The binder covered a patch of strands and loops on a lipoyl-binding domain-containing protein from Alphaproteobacteria. This surface mixed exposed nonpolar side chains with several acidic ones. All structures were computed, and each effect on binding reflects a prediction model's assessment of the interface rather than a measurement.

Target sequence: MSVAPDNVIIGIDATCASVNAYDLVVTDIMVSVGDTVEAEQILMILEYNKVVTEVTAPAPGTVVEILCQLRDEVQVGERLINIRPY

Starting design, a 90-residue minibinder: SLSNRKAQLIVFLFVRRFEDDELRERVRRLKRAEQAEFAEVIRERLGIDFSRLESPTATKDALEEKAESEPEKMRGLREALKAYIRRVQQ

Co-folded model of the target and the binder:
Amino acid sequence: MSVAPDNVIIGIDATCASVNAYDLVVTDIMVSVGDTVEAEQILMILEYNKVVTEVTAPAPGTVVEILCQLRDEVQVGERLINIRPY
Amino acid sequence: SLSNRKAQLIVFLFVRRFEDDELRERVRRLKRAEQAEFAEVIRERLGIDFSRLESPTATKDALEEKAESEPEKMRGLREALKAYIRRVQQ
């Protein structure tokens, strides 16, 4: 049914359209903790072998945690940002 | 016109080239409509039909190609961005 309010967190994980992508680089972070975001808003950019992937918000909410920083290498499936949805 | 998402991508790919953390932070604080408005300035000045570019990779490649070939336009756009930010954030 519904998730308890204090446990409602949307985790946003690294993805890549390229099959078998590894060591994606965080090349841009457009948000900070505390920012409000809209659905489909770009939160950060990942790059793998010049392929650009937009990491976007799936729902409107507030950024509560950013788990990486610029130039980090991250793997597909790695949690990057936690958002508290409205 | 450019969607807000595409405009956001364009402006951030543009500003990151200057490696200027203060300018980038000021751009981050712009309203979505303001980011979209300046993305149109970038499109018009560089002559890039961003709407025809259907992937973030294609958008990045096109912007970087123009940035490399048109450094004077890039410097002018950098100053235009600073002026724009001062105007809308007064």

In the starting model, the binder's helix 1 lay across target I42 and M30, with R5 forming salt bridges to target E40 and E54, and R16 to target E47. Helix 2 reached the region around target D28 and M30, while helix 4 rested on target V52. Each design was built from the current lead, initially this starting sequence, and compared with it. All changes refer to binder positions.

The first design carried R28K, in helix 2, and predicted binding was improved. The arginine had packed against target M30 and formed a salt bridge with target D35. Lysine gave up that bridge but kept M30, added packing against target V31 and hydrogen-bonded to target S32. Its slimmer tip may have fitted this edge of the site better. This design became the current lead.

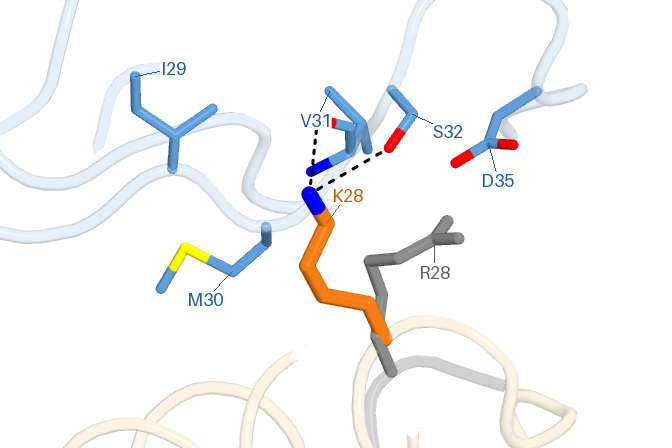
R28K near target M30, V31, S32 and D35, with the old side chain in gray, the new one in orange and target residues in blue. Each close-up shows one of several predicted models, with close polar atoms joined by dashes; only those that persist from model to model count as bonds in the text.

With R32P in helix 3 and L77I in helix 5, predicted binding was essentially unchanged. Proline lost the arginine's salt bridge to target E38 and its hydrogen bond and packing with target Q41, suggesting that these contacts were dispensable. Position 77 had no consistent target contact with either side chain. The current lead was retained.

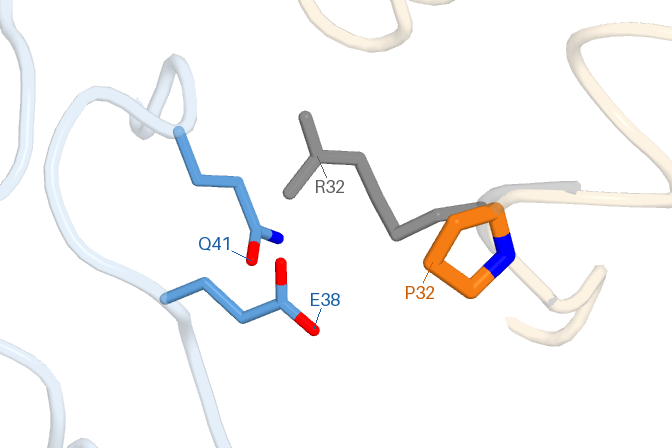
R32P beside target E38 and Q41.

Combining N4S and R5I in helix 1 with R32P was predicted to weaken binding greatly. Position 4 stayed clear of the target, I5 replaced the salt bridges to target E40 and E54 with packing on E40 and I42, and P32 again lost its contacts. Binder R24 lost a hydrogen bond to the target I29 backbone and lay near the like-charged target R71, although binder D21 paired with that residue. Shedding salt bridges at positions 5 and 32 together may have been costly, but no single change could be blamed.

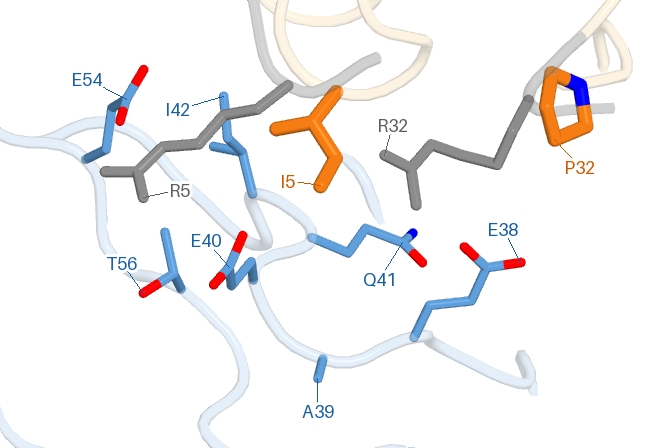
R5I and R32P with target E38, E40, Q41, I42 and E54.

The next design contained K28R, R32Y and, in helix 4, K60R; its predicted affinity was much lower. R28 lacked the hydrogen bond to target S32, and Y32 packed on target E38 and Q41 without the arginine's polar bonds. R60 gained a salt bridge to target E47 and a hydrogen bond to the target K50 backbone, but these evidently did not compensate.

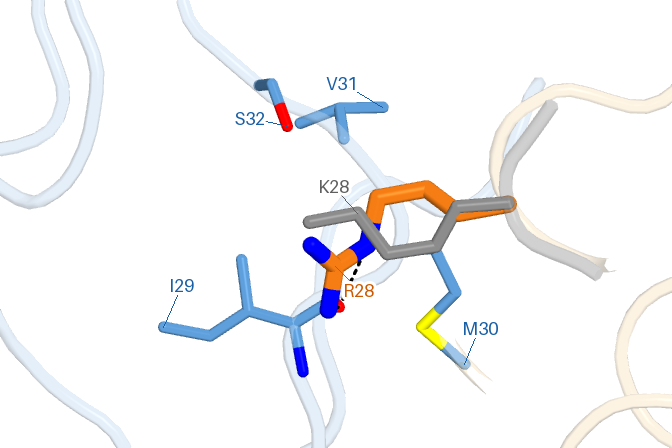
K28R beside target I29, M30, V31 and S32.

R5I and F12I in helix 1, together with A58D in helix 4, had a positive predicted effect. I5 traded salt bridges for packing across target E40, I42, E54 and T56. Where F12 had touched only target M30, I12 also reached target D28 and I42, while position 58 remained out of steady contact. Binder Q8 and K28 gained hydrogen bonds to the target backbone at E40 and I29, respectively, whereas binder L9 left target I42 and binder R24 lost its bonds to target D28 and I29. The compact isoleucines may have let helix 1 seat more closely, though their contributions were not isolated. All three changes were carried forward as the current lead.

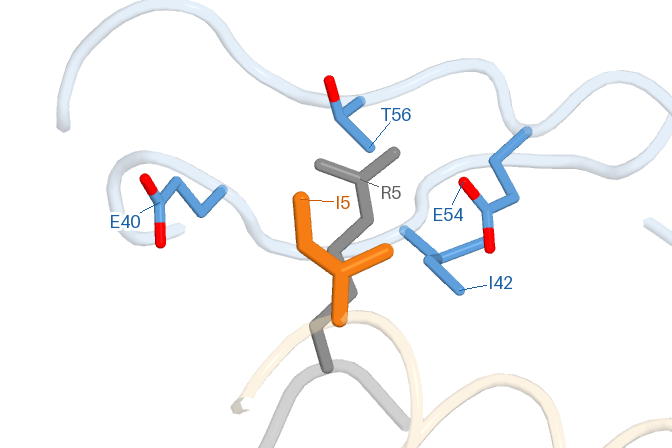
R5I against target E40, I42, E54 and T56.

For I5E, I12F and R32I, predicted binding was sharply reduced. E5 placed a negative charge next to target E54, a likely source of repulsion. F12 touched only target M30, and I32 packed on target Q41 in place of the arginine's bonds to target E38 and A39. Binder Q8 lost its hydrogen bond to the target E40 backbone, and the returning contacts of binder R24 did not offset the losses.

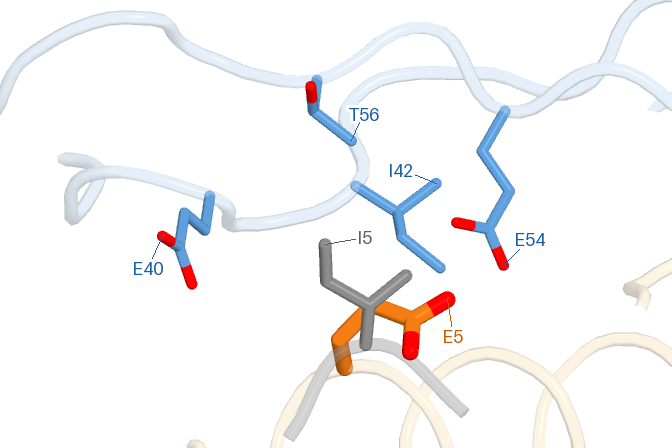
I5E with target E40, I42, E54 and T56.

Q8R in helix 1, introduced with R32K and K60R, had a strongly negative predicted effect. The model could not place this binder reliably, so no new contacts could be read. Q8 had hydrogen-bonded to the backbone of target E40 and I42. Because the other two changes only exchanged basic residues, the loss of this amide was a plausible but unproven cause.

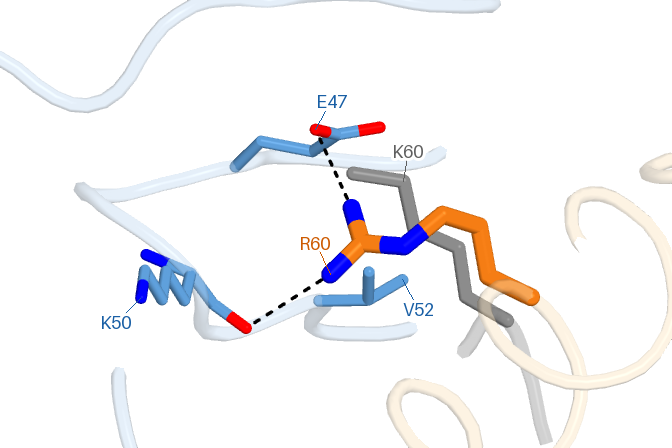
K60R near target E47, K50 and V52.

Pairing I5K with K28P gave a much lower predicted affinity. K5 formed a salt bridge with target E54 but no longer packed on target E40 or T56, and binder Q8 lost its contacts with target E40 and Q41. P28 still touched target M30, but proline has no donor to replace the lysine's hydrogen bond to the I29 backbone, and it may also have strained helix 2.

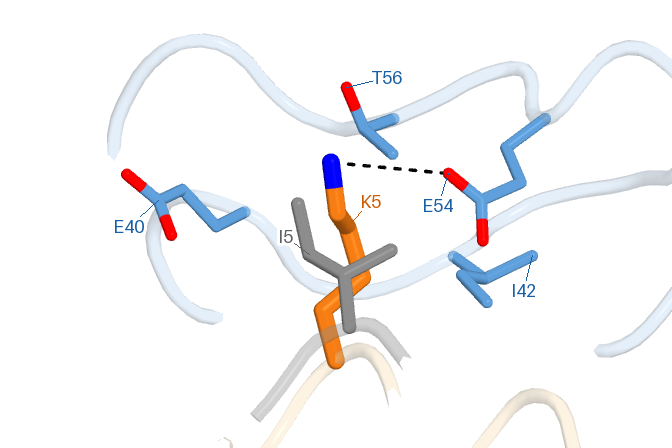
I5K beside target E40, I42, E54 and T56.

A design with I5N, Q8Y and K28I was predicted to weaken binding markedly. Its position on the target was uncertain. The changes replaced the nonpolar side chain over target I42 and both residues that hydrogen-bonded to the target backbone between I29 and I42, so any of them could have contributed.

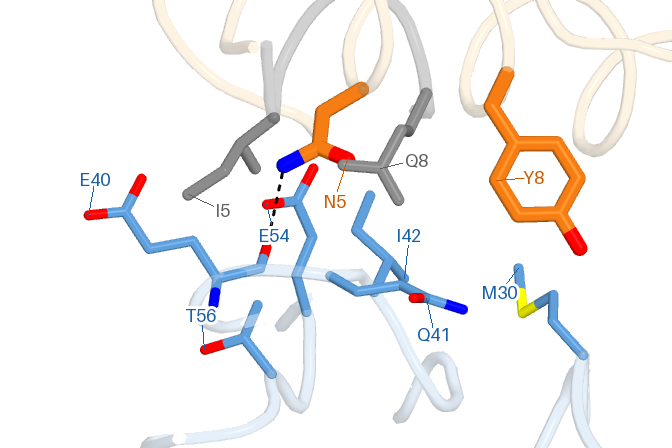
I5N and Q8Y with target M30, E40, Q41, I42, E54 and T56.

When R16N in helix 1 was combined with R32Y, predicted binding was greatly reduced. R16 had hydrogen-bonded to target T27 and bridged target D28 and E47, whereas the shorter, neutral asparagine merely rested on D28. Y32 kept only packing, against target E38 and Q41. Binder R24 regained a salt bridge to D28, but this apparently could not stand in for a long cation between the two acids.

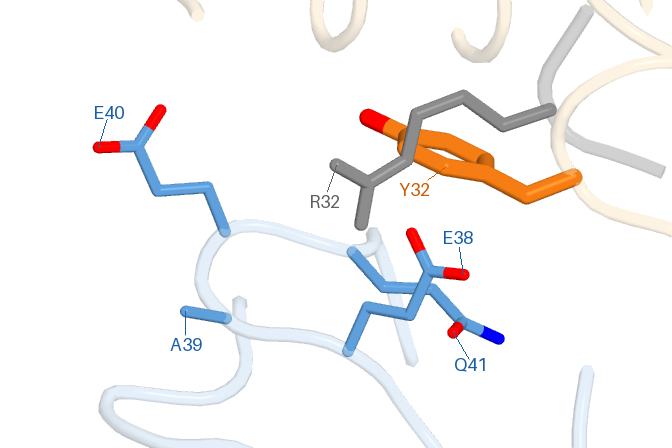
R32Y beside target E38, A39, E40 and Q41.

The predicted effect of R32K with P56R, in helix 4, was strongly negative. K32 kept a hydrogen bond to the target A39 backbone but lost the E38 salt bridge. R56 preserved the proline's packing on target V52 and E54 and added polar bonds to both. However, binder T57 lost its hydrogen bond to the V52 backbone and binder K60 no longer packed there, suggesting that helix 4 had been unseated.

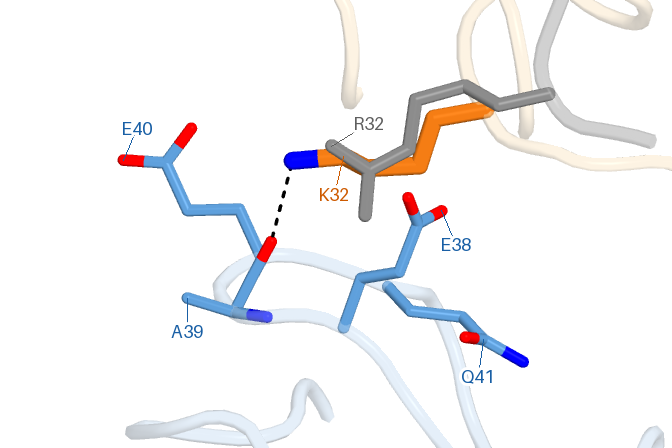
R32K near target E38, A39, E40 and Q41.

D58A and K60L, both in helix 4, led to a far lower predicted affinity. Leucine kept the packing on target V52 but could not form the salt bridge to target E47, and binder I5 lost contact with target E54. Position 58 made no lasting target contact in either form, so the missing charge at 60 was the more direct explanation, although an indirect role for D58 remained possible.

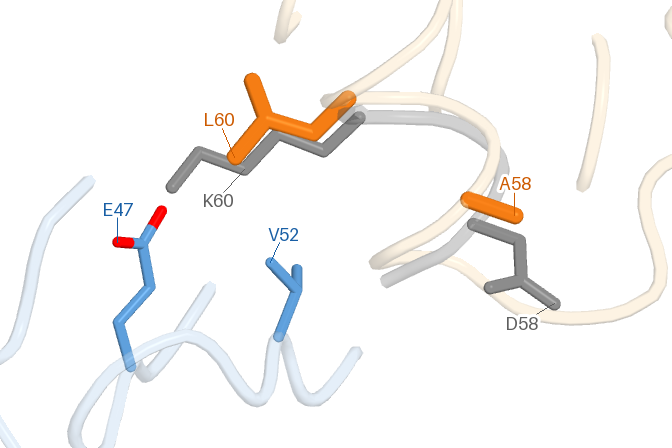
K60L and D58A with target E47 and V52.

With R16S, K28R and the helix 4 change T57E, predicted binding was heavily reduced. S16 only grazed target D28, losing the arginine's hydrogen bond and salt bridges. R28 bonded to target V31 and S32 instead of the I29 backbone. E57 kept the hydrogen bond to the target V52 backbone but brought another acid to an acidic surface. Binder I5 and Q8 also lost contacts, consistent with a loosened helix 1.

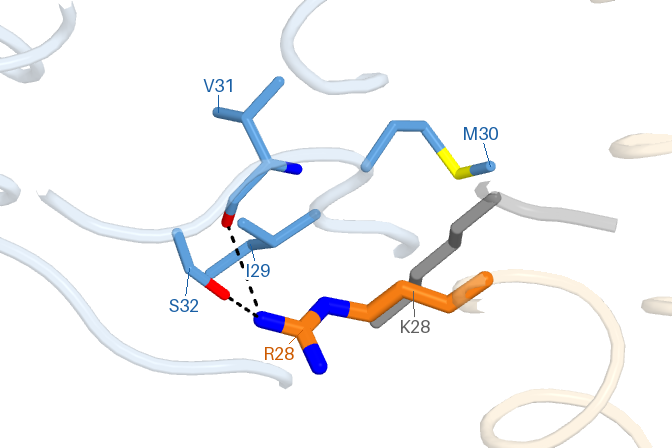
K28R with target I29, M30, V31 and S32.

L9H in helix 1, K28L and P56N together had a large negative predicted effect. No dependable binding arrangement emerged. L9 and P56 had both packed on target E54, with P56 also covering V52, and polar replacements may have suited this spot poorly. Leucine at 28 could not supply the lysine's side-chain hydrogen bond.

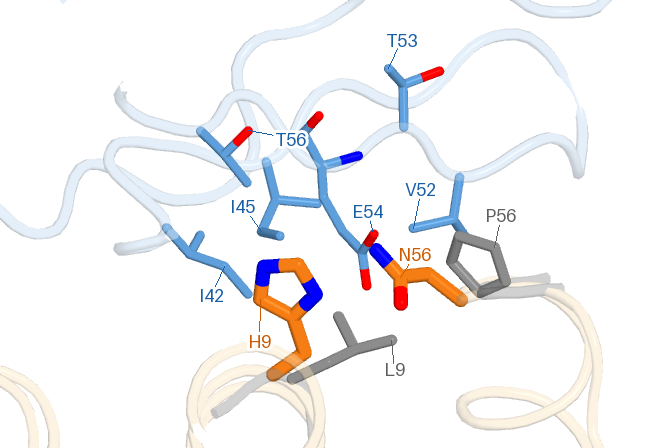
L9H and P56N, overlaid on the earlier design's pose, near target I42, I45, V52 and E54.

The pair L9R and P56K was predicted to weaken binding substantially. Again the model did not settle on a bound position. Although both new side chains complemented the charge of target E54, the result suggested that nonpolar packing mattered more here than added positive charge.

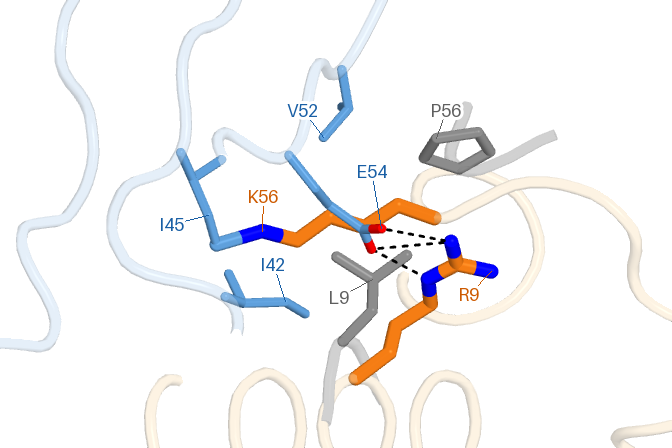
P56K and L9R beside target I42, I45, V52 and E54.

R32P and Q35K, both in helix 3, gave a higher predicted affinity. Proline gave up the salt bridge to target E38 and the hydrogen bond to the A39 backbone, but this time packed against E38 and Q41. K35 lightly brushed target M30, where glutamine had made no steady contact. These modest contacts did not fully explain the gain; the lysine may have preserved favorable charge near an acidic surface. Both changes entered the current lead.

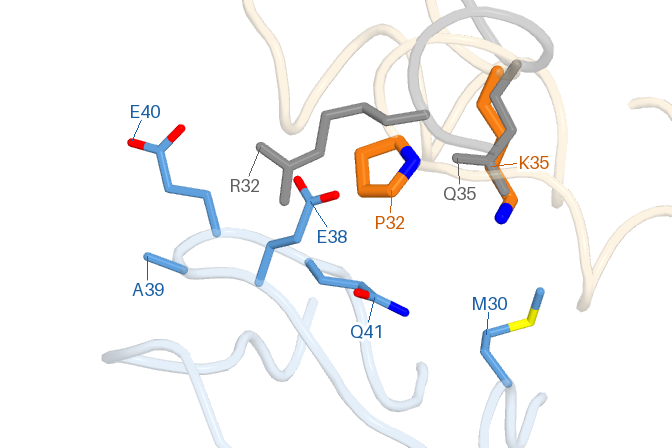
R32P and Q35K with target M30, E38 and Q41.

For I5F and L13Y in helix 1, combined with P56V, predicted binding was severely reduced. The complex could not be modelled with confidence. I5 had fitted among target E40, I42, E54 and T56, and L13 had only skimmed target I45. Aromatic rings may have crowded this face, or valine may have altered the seating of helix 4 on target V52.

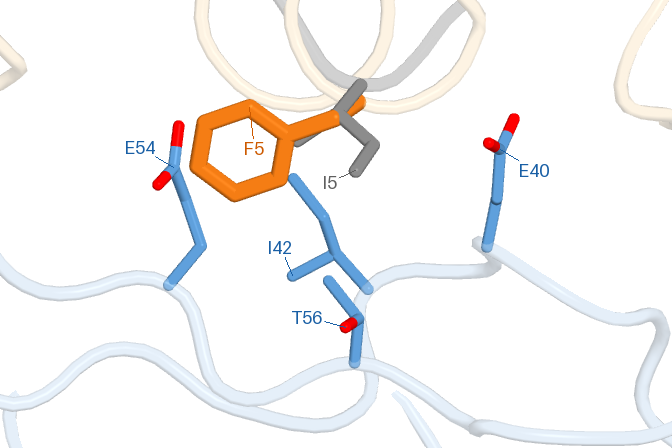
I5F, overlaid on the earlier design's pose, with target E40, I42, E54 and T56.

Q8L with K28F had a strongly negative predicted effect. No reliable placement was obtained. Neither nonpolar side chain could reproduce the hydrogen bonds of Q8 and K28 to the target backbone, which suggested that extra hydrophobic surface was a poor substitute for them.

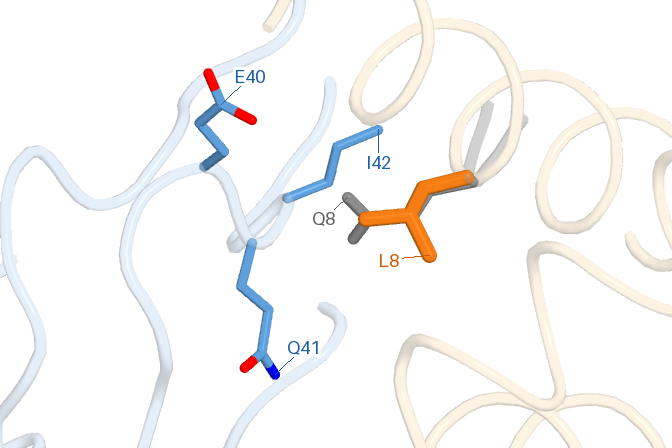
Q8L, overlaid on the earlier design's pose, beside target E40, Q41 and I42.

The best design overall therefore carried R5I, F12I, R28K, R32P, Q35K and A58D. Its predicted binding was greatly improved over the start, and its interface was modelled with confidence.

Final design: SLSNIKAQLIVILFVRRFEDDELRERVKRLKPAEKAEFAEVIRERLGIDFSRLESPTDTKDALEEKAESEPEKMRGLREALKAYIRRVQQ

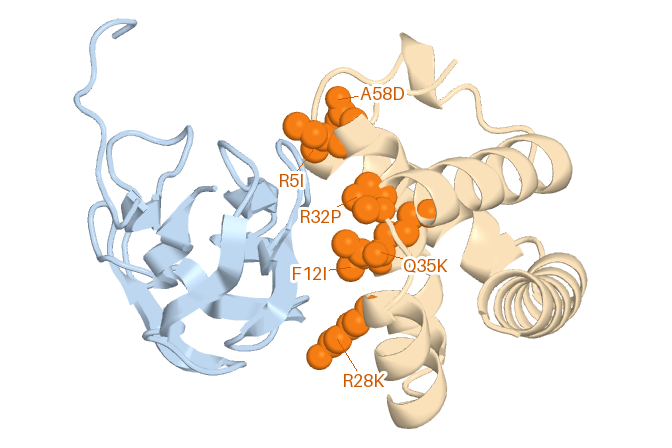
The final complex, with the target in pale blue, the binder in pale orange and side chains that differ from the start as orange spheres.

On this target, the predictions favored an aliphatic center with specific polar contacts around it. Binder I5, L9 and I12 together covered target M30, I42, I45 and the side chain of E54, while P56 packed on target V52 and E54. The amide of Q8, the amine of K28 and the neighboring helix 4 residue T57 supplied hydrogen bonds to the target backbone around E40 and I42, I29, and V52, respectively. Long basic side chains at binder positions 16 and 60 met target D28 and E47. Position 32 did not need a salt bridge, and proline there was favored alongside K35.

The predictions disfavored designs with charged or aromatic residues in place of I5, phenylalanine at 12, polar residues at 9 or 56, replacements of Q8 or K28, or loss of the positive charge at 16 or 60. Most of these changes were tested only in combination, so their individual costs remained uncertain. Despite the acidic surface, the predictions did not favor adding a salt bridge at the expense of close packing or backbone hydrogen bonds.